Fitting a minibinder to a charged face of an RGS domain

A surface rich in charged side chains poses a chemical problem: water already suits it well. A binder must replace that water with well-placed salt bridges and hydrogen bonds, while covering whatever nonpolar surface is available. The site considered here, on an RGS domain-containing protein from a bony vertebrate (Euteleostomi), was of this kind.

Target sequence: MPSLLPGANELDNMSKEESPPQTQRKDLKWRFHYKFAKTPMTDKFKSSETLLWSQSLESLLKSKNGMATFQSFLKSEFSDENIEFWLICEEYKKIKSTSRLNSRAKKIFERYIQTEAPKEINIDHKTREEIKQNVQTPTRWCFDEAQRIVFGLMEKDSYPRFLRSDLYRTLLESVSDMIKV

Starting minibinder, 69 residues in two helices: NRRRIREVLEATEEELRKAEEAILYQKDFYRRNARRMSPEEIYEYWERKEPRIRGEIIAEGAAIIAAIL

Backbone model:
């Protein structure tokens, strides 16, 4: 029984689909597309690129096609808030203006961090409270721990499921015929 | 237009079924693998997320139907 306990809580995941730009731009575009739609990446993929996605989550996220495909999968799993937050944090760290850094930090907190946020990520109360205090005078690094937590969640749950998904396996099969030893 | 509305309703119901399945899987995964969250924190998180997912699916379907009408 004691061996059950020390609940490791870093691997939290959830999805709240809210792709602000894409869904709003097309009346008929909605999250249901993943099942019946032609994969938008099928015609654009290079054979070697698709194989590199299986090497690591890092490799997947450095590929624009890989990232887009993975986001589509996460939407189908109702868990795309983690990748959205991860990407927003990458952009946040590049902000040079102190004023924009402060403004963006508050928006990130309101959208992803605070309890009941519309894209609330699955993190522990301690991390959430530390961010709440730190966004009052934000640094470039104030989301780093949360970013690591959601990356770990994706690495242990979503990413392995993506590699076994029909979406990825179909793409991999379509390029494997082009690969010669 | 009645066939299109029926198709949207059927798609909405299918998305709700998939969401239910995904939610059950994810709850179990986090219960077994969450290191930093207590069972109570995990439960409370999903009590907030589950209705939000369902509400968004329903609202999206309703918006498409309103656009057809």
């Amino acid at each position: 029984m004691p061996s059950l306990l020390p609940g490791a809580n870093e691997l939290d995941n959830m999805s709240k689909e809210e792709s602000p730009p894409q869904t709003q731009r097309k009346d008929l575009k909605w999250r249901f597309h993943y099942k019946f739609a032609k994969t938008p990446m099928t015609d654009k993929f290079k054979s070697s690129e698709t194989l590199l996605w299986s090497q690591s989550l890092e490799s997947l996220l450095k590929s624009k096609n890989g990232m887009a495909t993975f986001q589509s999968f996460l939407k189908s799993e109702f868990s795309d808030e983690n990748i959205e937050f991860w990407l927003i944090c990458e952009e946040y760290k590049k902000i040079k203006s102190t004023s924009r850094l402060n403004s963006r930090a508050k928006k990130i907190f309101e959208r992803y961090i605070q309890t009941e946020a519309p894209k609330e990520i699955n993190i522990d109360h301690k991390t959430r409270e530390e961010i709440k205090q730190n966004v009052q005078t934000p640094t470039r690094w104030c989301f780093d721990e949360a970013q690591r937590i959601v990356f770990g969640l994706m690495e242990k749950d979503s990413y392995p499921r993506f590699l076994r998904s029909d979406l990825y396996r179909t793409l991999l099969e379509s390029v494997s015929d082009m690969i010669k030893v | 237009n009645r066939r299109r509305i029926r198709e949207v309703l059927e798609a909405t119901e299918e998305e709700l079924r998939k969401a239910e399945e995904a939610i059950l899987y994810q709850k179990d995964f986090y219960r077994r693998n969450a290191r930093r969250m207590s069972p109570e924190e995990i439960y409370e998180y999903w009590e907030r997320k589950e209705p939000r997912i369902r509400g968004e699916i329903i609202a999206e379907g309703a918006a498409i139907i309103a656009a057809i009408l």

Binding was never measured, so every structure and effect described here came from a prediction model. Each candidate carried substitutions chosen by a script and was compared with the parent sequence, the best design up to that point.

The first candidate changed binder arginine 4 to glutamate, alanine 19 to methionine and tryptophan 46 to phenylalanine. Predicted affinity fell sharply, and the binder could not be placed reliably. In the parent, Ala19 had rested against target Phe78, Trp46 had grazed target Asn122, and Arg4 had no regular partner. The loss could not be assigned to any one substitution.

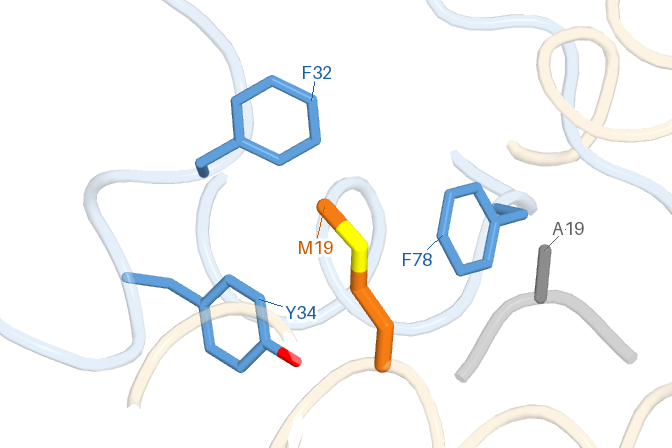
Alanine 19 to methionine, overlaid on the parent's pose near target Phe32, Tyr34 and Phe78, with the old side chain gray, the new one orange and target residues blue. Throughout, dashed lines are the polar contacts of just the one model drawn; only those that persist from model to model count as bonds in the text.

Changing glutamate 60 to arginine, in the binder's second helix, was expected to reduce affinity. Glu60 had lain against target Trp30 and formed a salt bridge with target Arg31. Arginine kept neither contact, plausibly because it brought positive charge toward positive charge. The binder also shifted, and its Ile64 left Trp30.

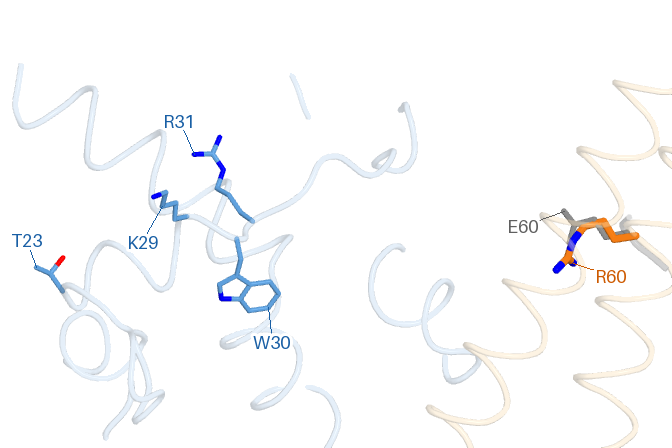
Glutamate 60 to arginine, with target Lys29, Trp30 and Arg31.

Glutamate 15 to aspartate, in the first helix, was predicted to destabilize the complex severely, leaving its geometry uncertain. Glu15 had leaned on target Phe32. Aspartate retained the charge but was a methylene shorter, so reach or its weaker preference for helices may have mattered.

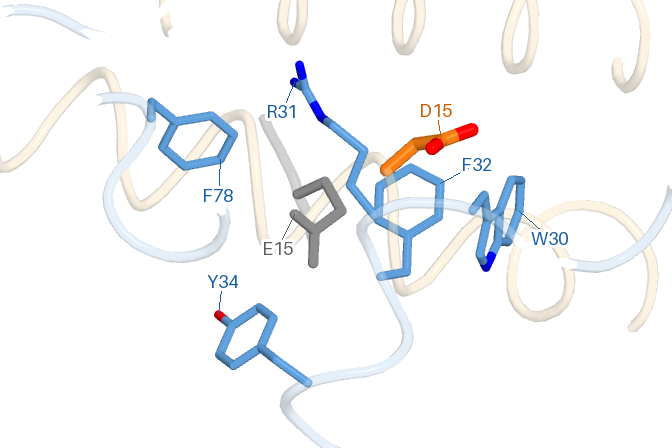
Glutamate 15 to aspartate, overlaid on the parent's pose near target Phe32 and Phe78.

A candidate combining tyrosine 25 to arginine, tyrosine 30 to threonine and glutamate 60 to alanine was far inferior by the score, with no dependable placement. It removed the rings that had met target Arg161 and Leu153, along with the salt bridge to target Arg31. Their separate costs were unknown.

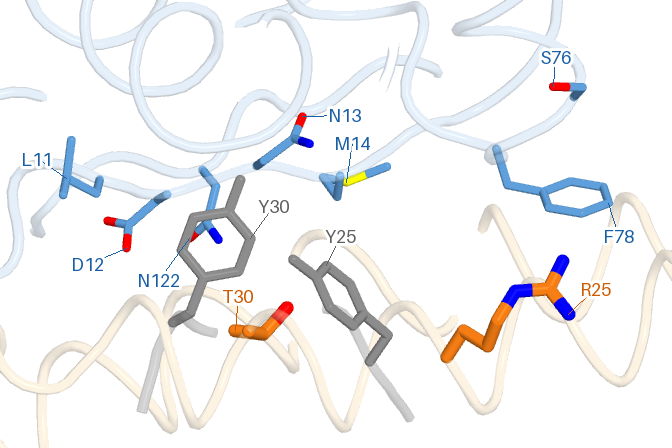
Tyrosine 30 to threonine and tyrosine 25 to arginine, overlaid on the parent's pose with target Ser76, Phe78 and Asn122.

With valine 8 to alanine, glutamate 41 to threonine and isoleucine 57 to tyrosine, predicted affinity fell steeply and no trustworthy arrangement emerged. Glu41 had hydrogen-bonded to the backbone of target His125, Ile57 had touched target Phe78, and Val8 had no lasting contact. A lost hydrogen bond or crowding at Phe78 could have contributed.

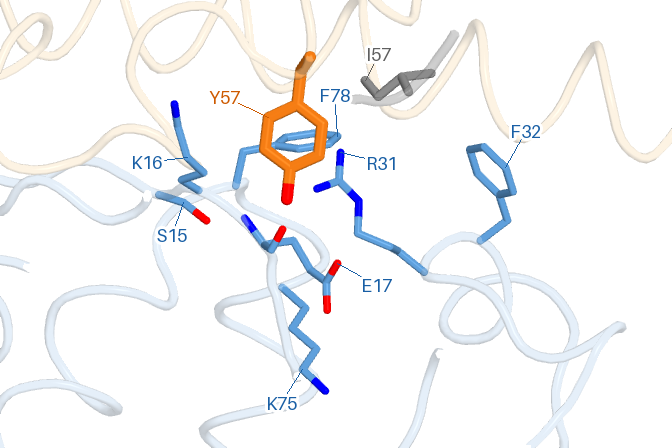
Isoleucine 57 to tyrosine, overlaid on the parent's pose near target Phe32, Lys75 and Phe78.

Tyrosine 45 to histidine was expected to reduce affinity greatly, and the binder's position became uncertain. From the second helix, Tyr45 had lain across target Glu120, Ile121 and Asn122 and hydrogen-bonded to the Glu120 backbone. The smaller histidine probably could not both cover this loop and reach its backbone.

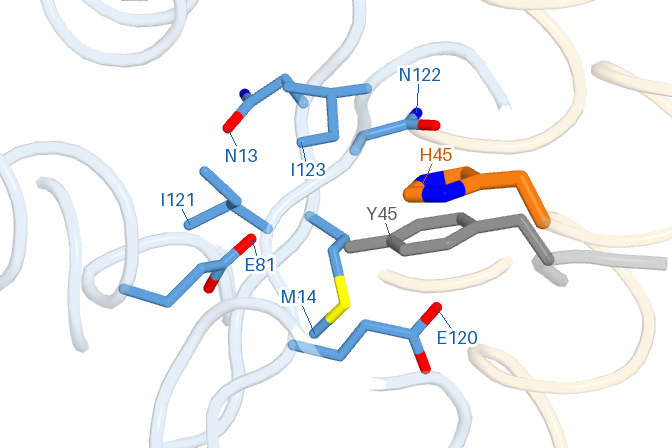
Tyrosine 45 to histidine, overlaid on the parent's pose beside target Glu120, Ile121 and Asn122.

Changing valine 8 to threonine gave a far inferior candidate by the score, without a reliable binding geometry. Val8 had made no consistent contact with the target, so the interface did not explain this result.

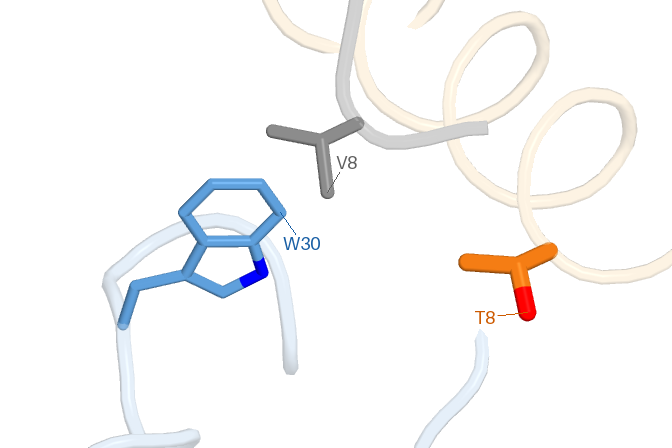
Valine 8 to threonine, overlaid on the parent's pose with target Trp30.

Proline 51 to arginine, isoleucine 53 to leucine and isoleucine 64 to glutamate were together predicted to stabilize the complex, and all entered the parent sequence. Arg51 formed a salt bridge with target Glu116, where proline had offered no contact. Leu53 stayed against target Phe78, while Glu64 gave up the contact with target Trp30. As the binder shifted, its Glu15 and Lys18 moved onto Phe78, and Lys18 left the like-charged target Lys35. The new ion pair and the removal of a proline from a helix were plausible benefits, though neither was isolated.

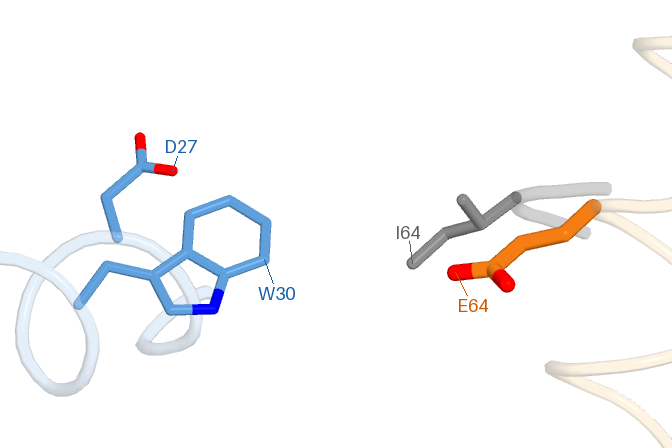
Isoleucine 64 to glutamate, with target Asp27 and Trp30.

Next came tyrosine 25 to arginine alone, and predicted affinity rose. Arg25 still lay against target Arg161, as tyrosine had, but added a salt bridge to target Glu77, which binder Ala22 now touched as well. Pairing with the acid apparently outweighed the repulsion between the arginines. The substitution was carried forward, although it had belonged to a losing combination on the earlier parent.

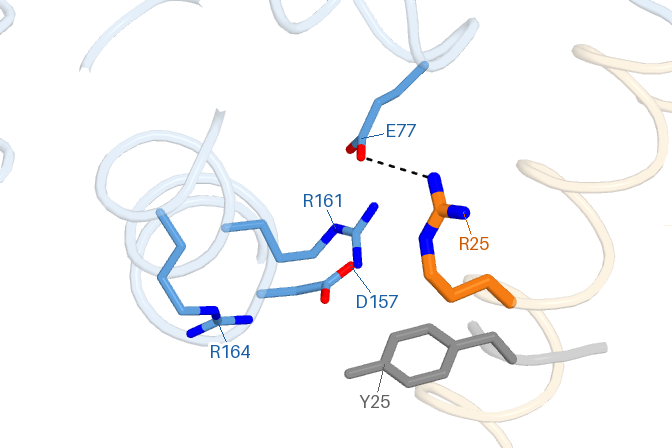
Tyrosine 25 to arginine, among target Glu77, Asp157, Arg161 and Arg164.

Phenylalanine 29 to glutamate, arginine 48 to asparagine and glutamate 50 to isoleucine were predicted to destabilize the complex greatly, and no convincing placement remained. Phe29 had covered target Lys156 and Asp157. Arg48 had rested on target Thr115 and Glu116 and paired with Glu120, whereas Glu50 had no steady partner. Adding an acid near Asp157 while removing a positive charge near Glu120 may have suited this surface poorly.

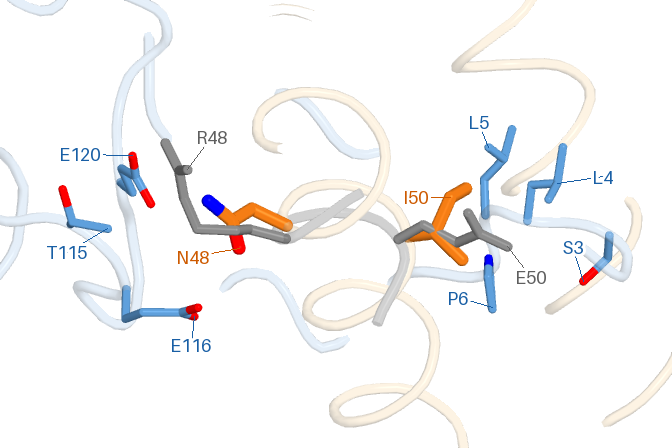
Glutamate 50 to isoleucine and arginine 48 to asparagine, overlaid on the parent's pose with target Thr115, Glu116 and Glu120.

After glutamate 20 to proline, arginine 48 to valine and arginine 52 to leucine, predicted affinity fell a long way and the model could not settle on a complex. Valine could not replace the Arg48 salt bridge, nor could a leucine side chain hydrogen-bond to the backbone of target Ala117, as Arg52 had while lying on target Pro118. Glu20 had no regular target contact, but proline might have disrupted the first helix. Any of these could have been responsible.

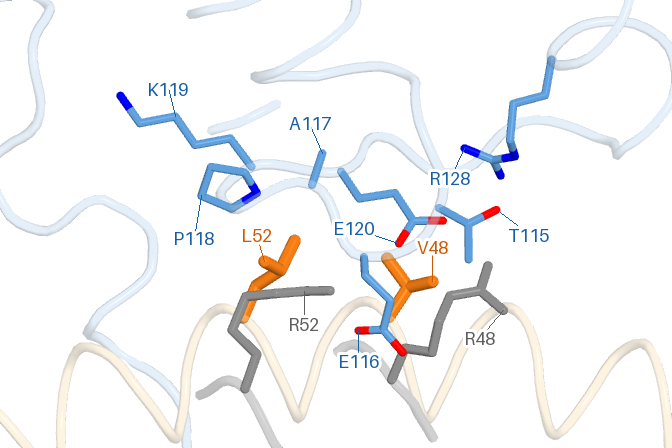
Arginine 48 to valine and arginine 52 to leucine, overlaid on the parent's pose near target Glu116, Ala117, Pro118 and Glu120.

Glutamate 20 to tyrosine left predicted affinity about the same and was not kept. The binder shifted, but neither side chain engaged the target consistently, so the ring seemed to have nothing to cover.

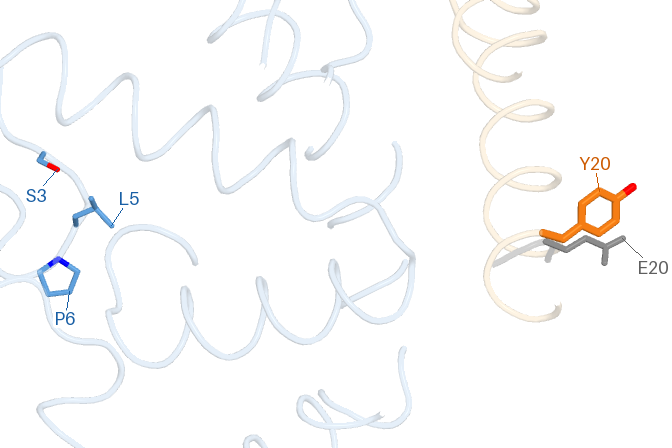
Glutamate 20 to tyrosine, with target Ser3, Leu5 and Pro6.

On its own, tyrosine 30 to threonine was expected to enhance affinity, and it joined the parent sequence. Tyr30 had pressed against target Leu153, whereas Thr30 hydrogen-bonded to target Asn122. Binder Glu41 also settled against target His125. A small polar side chain apparently fitted this loop better. Both tyrosine substitutions from the fourth candidate had now helped, casting suspicion on its glutamate 60 to alanine, although the parent had changed in between.

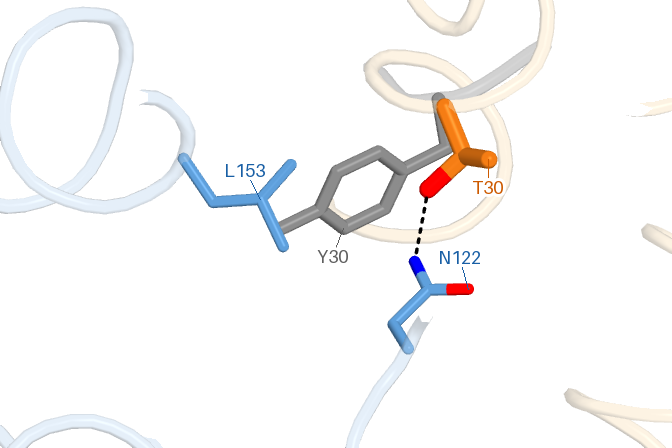
Tyrosine 30 to threonine, with target Asn122 and Leu153.

Arginine 4 to glutamate, lysine 18 to leucine and alanine 19 to methionine together came out roughly level by the score, so the parent stood. Met19 maintained contact with target Phe78, Leu18 only brushed the ring that lysine had rested on, and Glu4 found no partner. Binder Glu64 gained a salt bridge to target Arg31. Gains and losses may have cancelled.

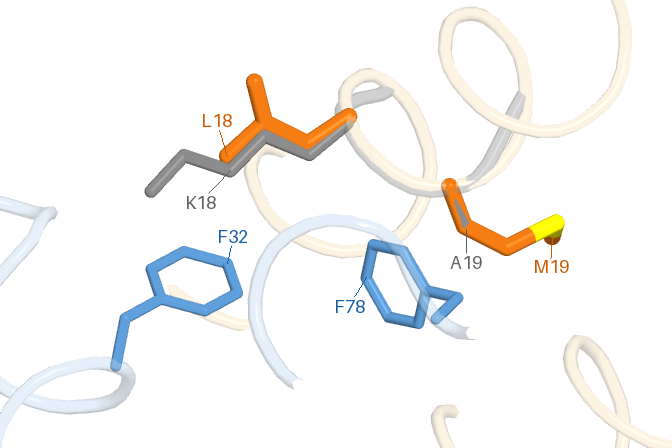
Lysine 18 to leucine and alanine 19 to methionine near target Phe32 and Phe78, with the parent overlaid on the new pose.

Arginine 4 to glutamate by itself made no clear difference to predicted affinity and was not adopted. Neither residue held on to the target, which probably explained why the charge reversal was tolerated on this parent.

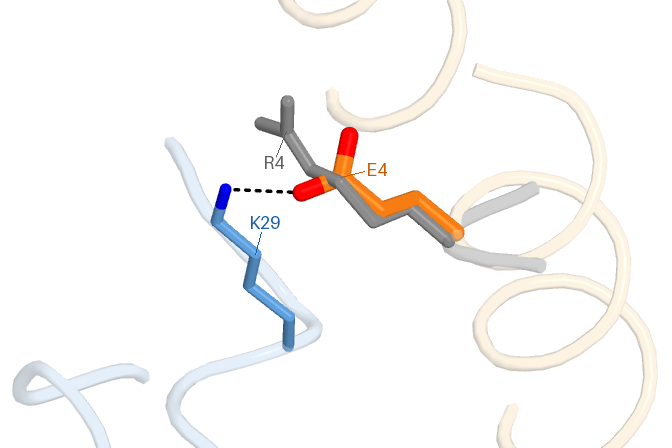
Arginine 4 to glutamate and target Lys29, with the parent overlaid on the new pose.

Threonine 30 to phenylalanine, isoleucine 57 to valine and isoleucine 65 to threonine were expected to reduce affinity. Phe30 returned to target Leu153 and gave up the hydrogen bond to target Asn122. Val57 lost a faint contact with target Phe78, and position 65 remained out of contact. The result fitted a preference for threonine over a ring at position 30, without isolating it.

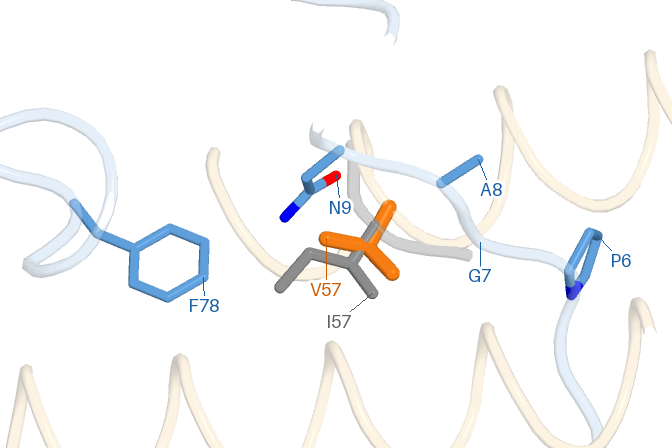
Isoleucine 57 to valine, with target Ala8, Asn9 and Phe78.

Threonine 12 to valine was predicted to leave the complex about as stable as before, and the parent was retained. Exchanging a hydroxyl for a methyl group here, in the first helix, neither made nor broke a lasting target contact.

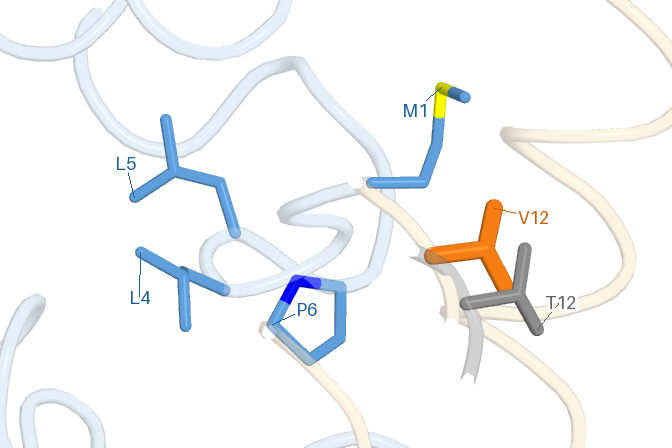
Threonine 12 to valine, with target Leu4, Leu5 and Pro6.

The best design overall was the thirteenth candidate, far superior to the start by the score and with a confidently predicted interface. It carried tyrosine 25 to arginine, tyrosine 30 to threonine, proline 51 to arginine, isoleucine 53 to leucine and isoleucine 64 to glutamate.

Final sequence: NRRRIREVLEATEEELRKAEEAILRQKDFTRRNARRMSPEEIYEYWERKERRLRGEIIAEGAAEIAAIL

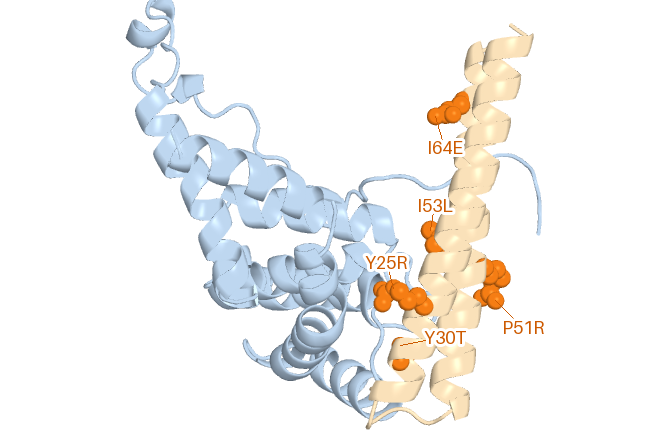
The whole final complex, with the target pale blue, the binder pale orange and side chains that differ from the start as orange spheres.

Taken together, the predictions favored a binder that met the target's acids with long, positive side chains. In the final model, binder Arg25 paired with target Glu77 and Asp157, Arg36 with Asp124 and Glu145, Arg48 with Glu120, Lys49 with Glu81, and Arg51 with Glu116. The nonpolar center was target Phe78, enclosed by binder Ala19, Leu53 and the long side chains of Glu15 and Lys18, while binder Phe29 covered target Lys156 and Asp157.

Along the target stretch from Ala117 to His125, the predictions favored hydrogen-bonding side chains of suitable reach: tyrosine at binder position 45 and the small threonine at 30, flanked by Glu41 and Arg52. On the starting design, single substitutions argued against shortening Glu15 or Tyr45, reversing the charge of Glu60, or making Val8 polar. Combined substitutions warned, less directly, against removing Arg48 or restoring a ring at position 30. Changes at positions 4, 12 and 20, which lacked steady contact with the target, brought no predicted gain.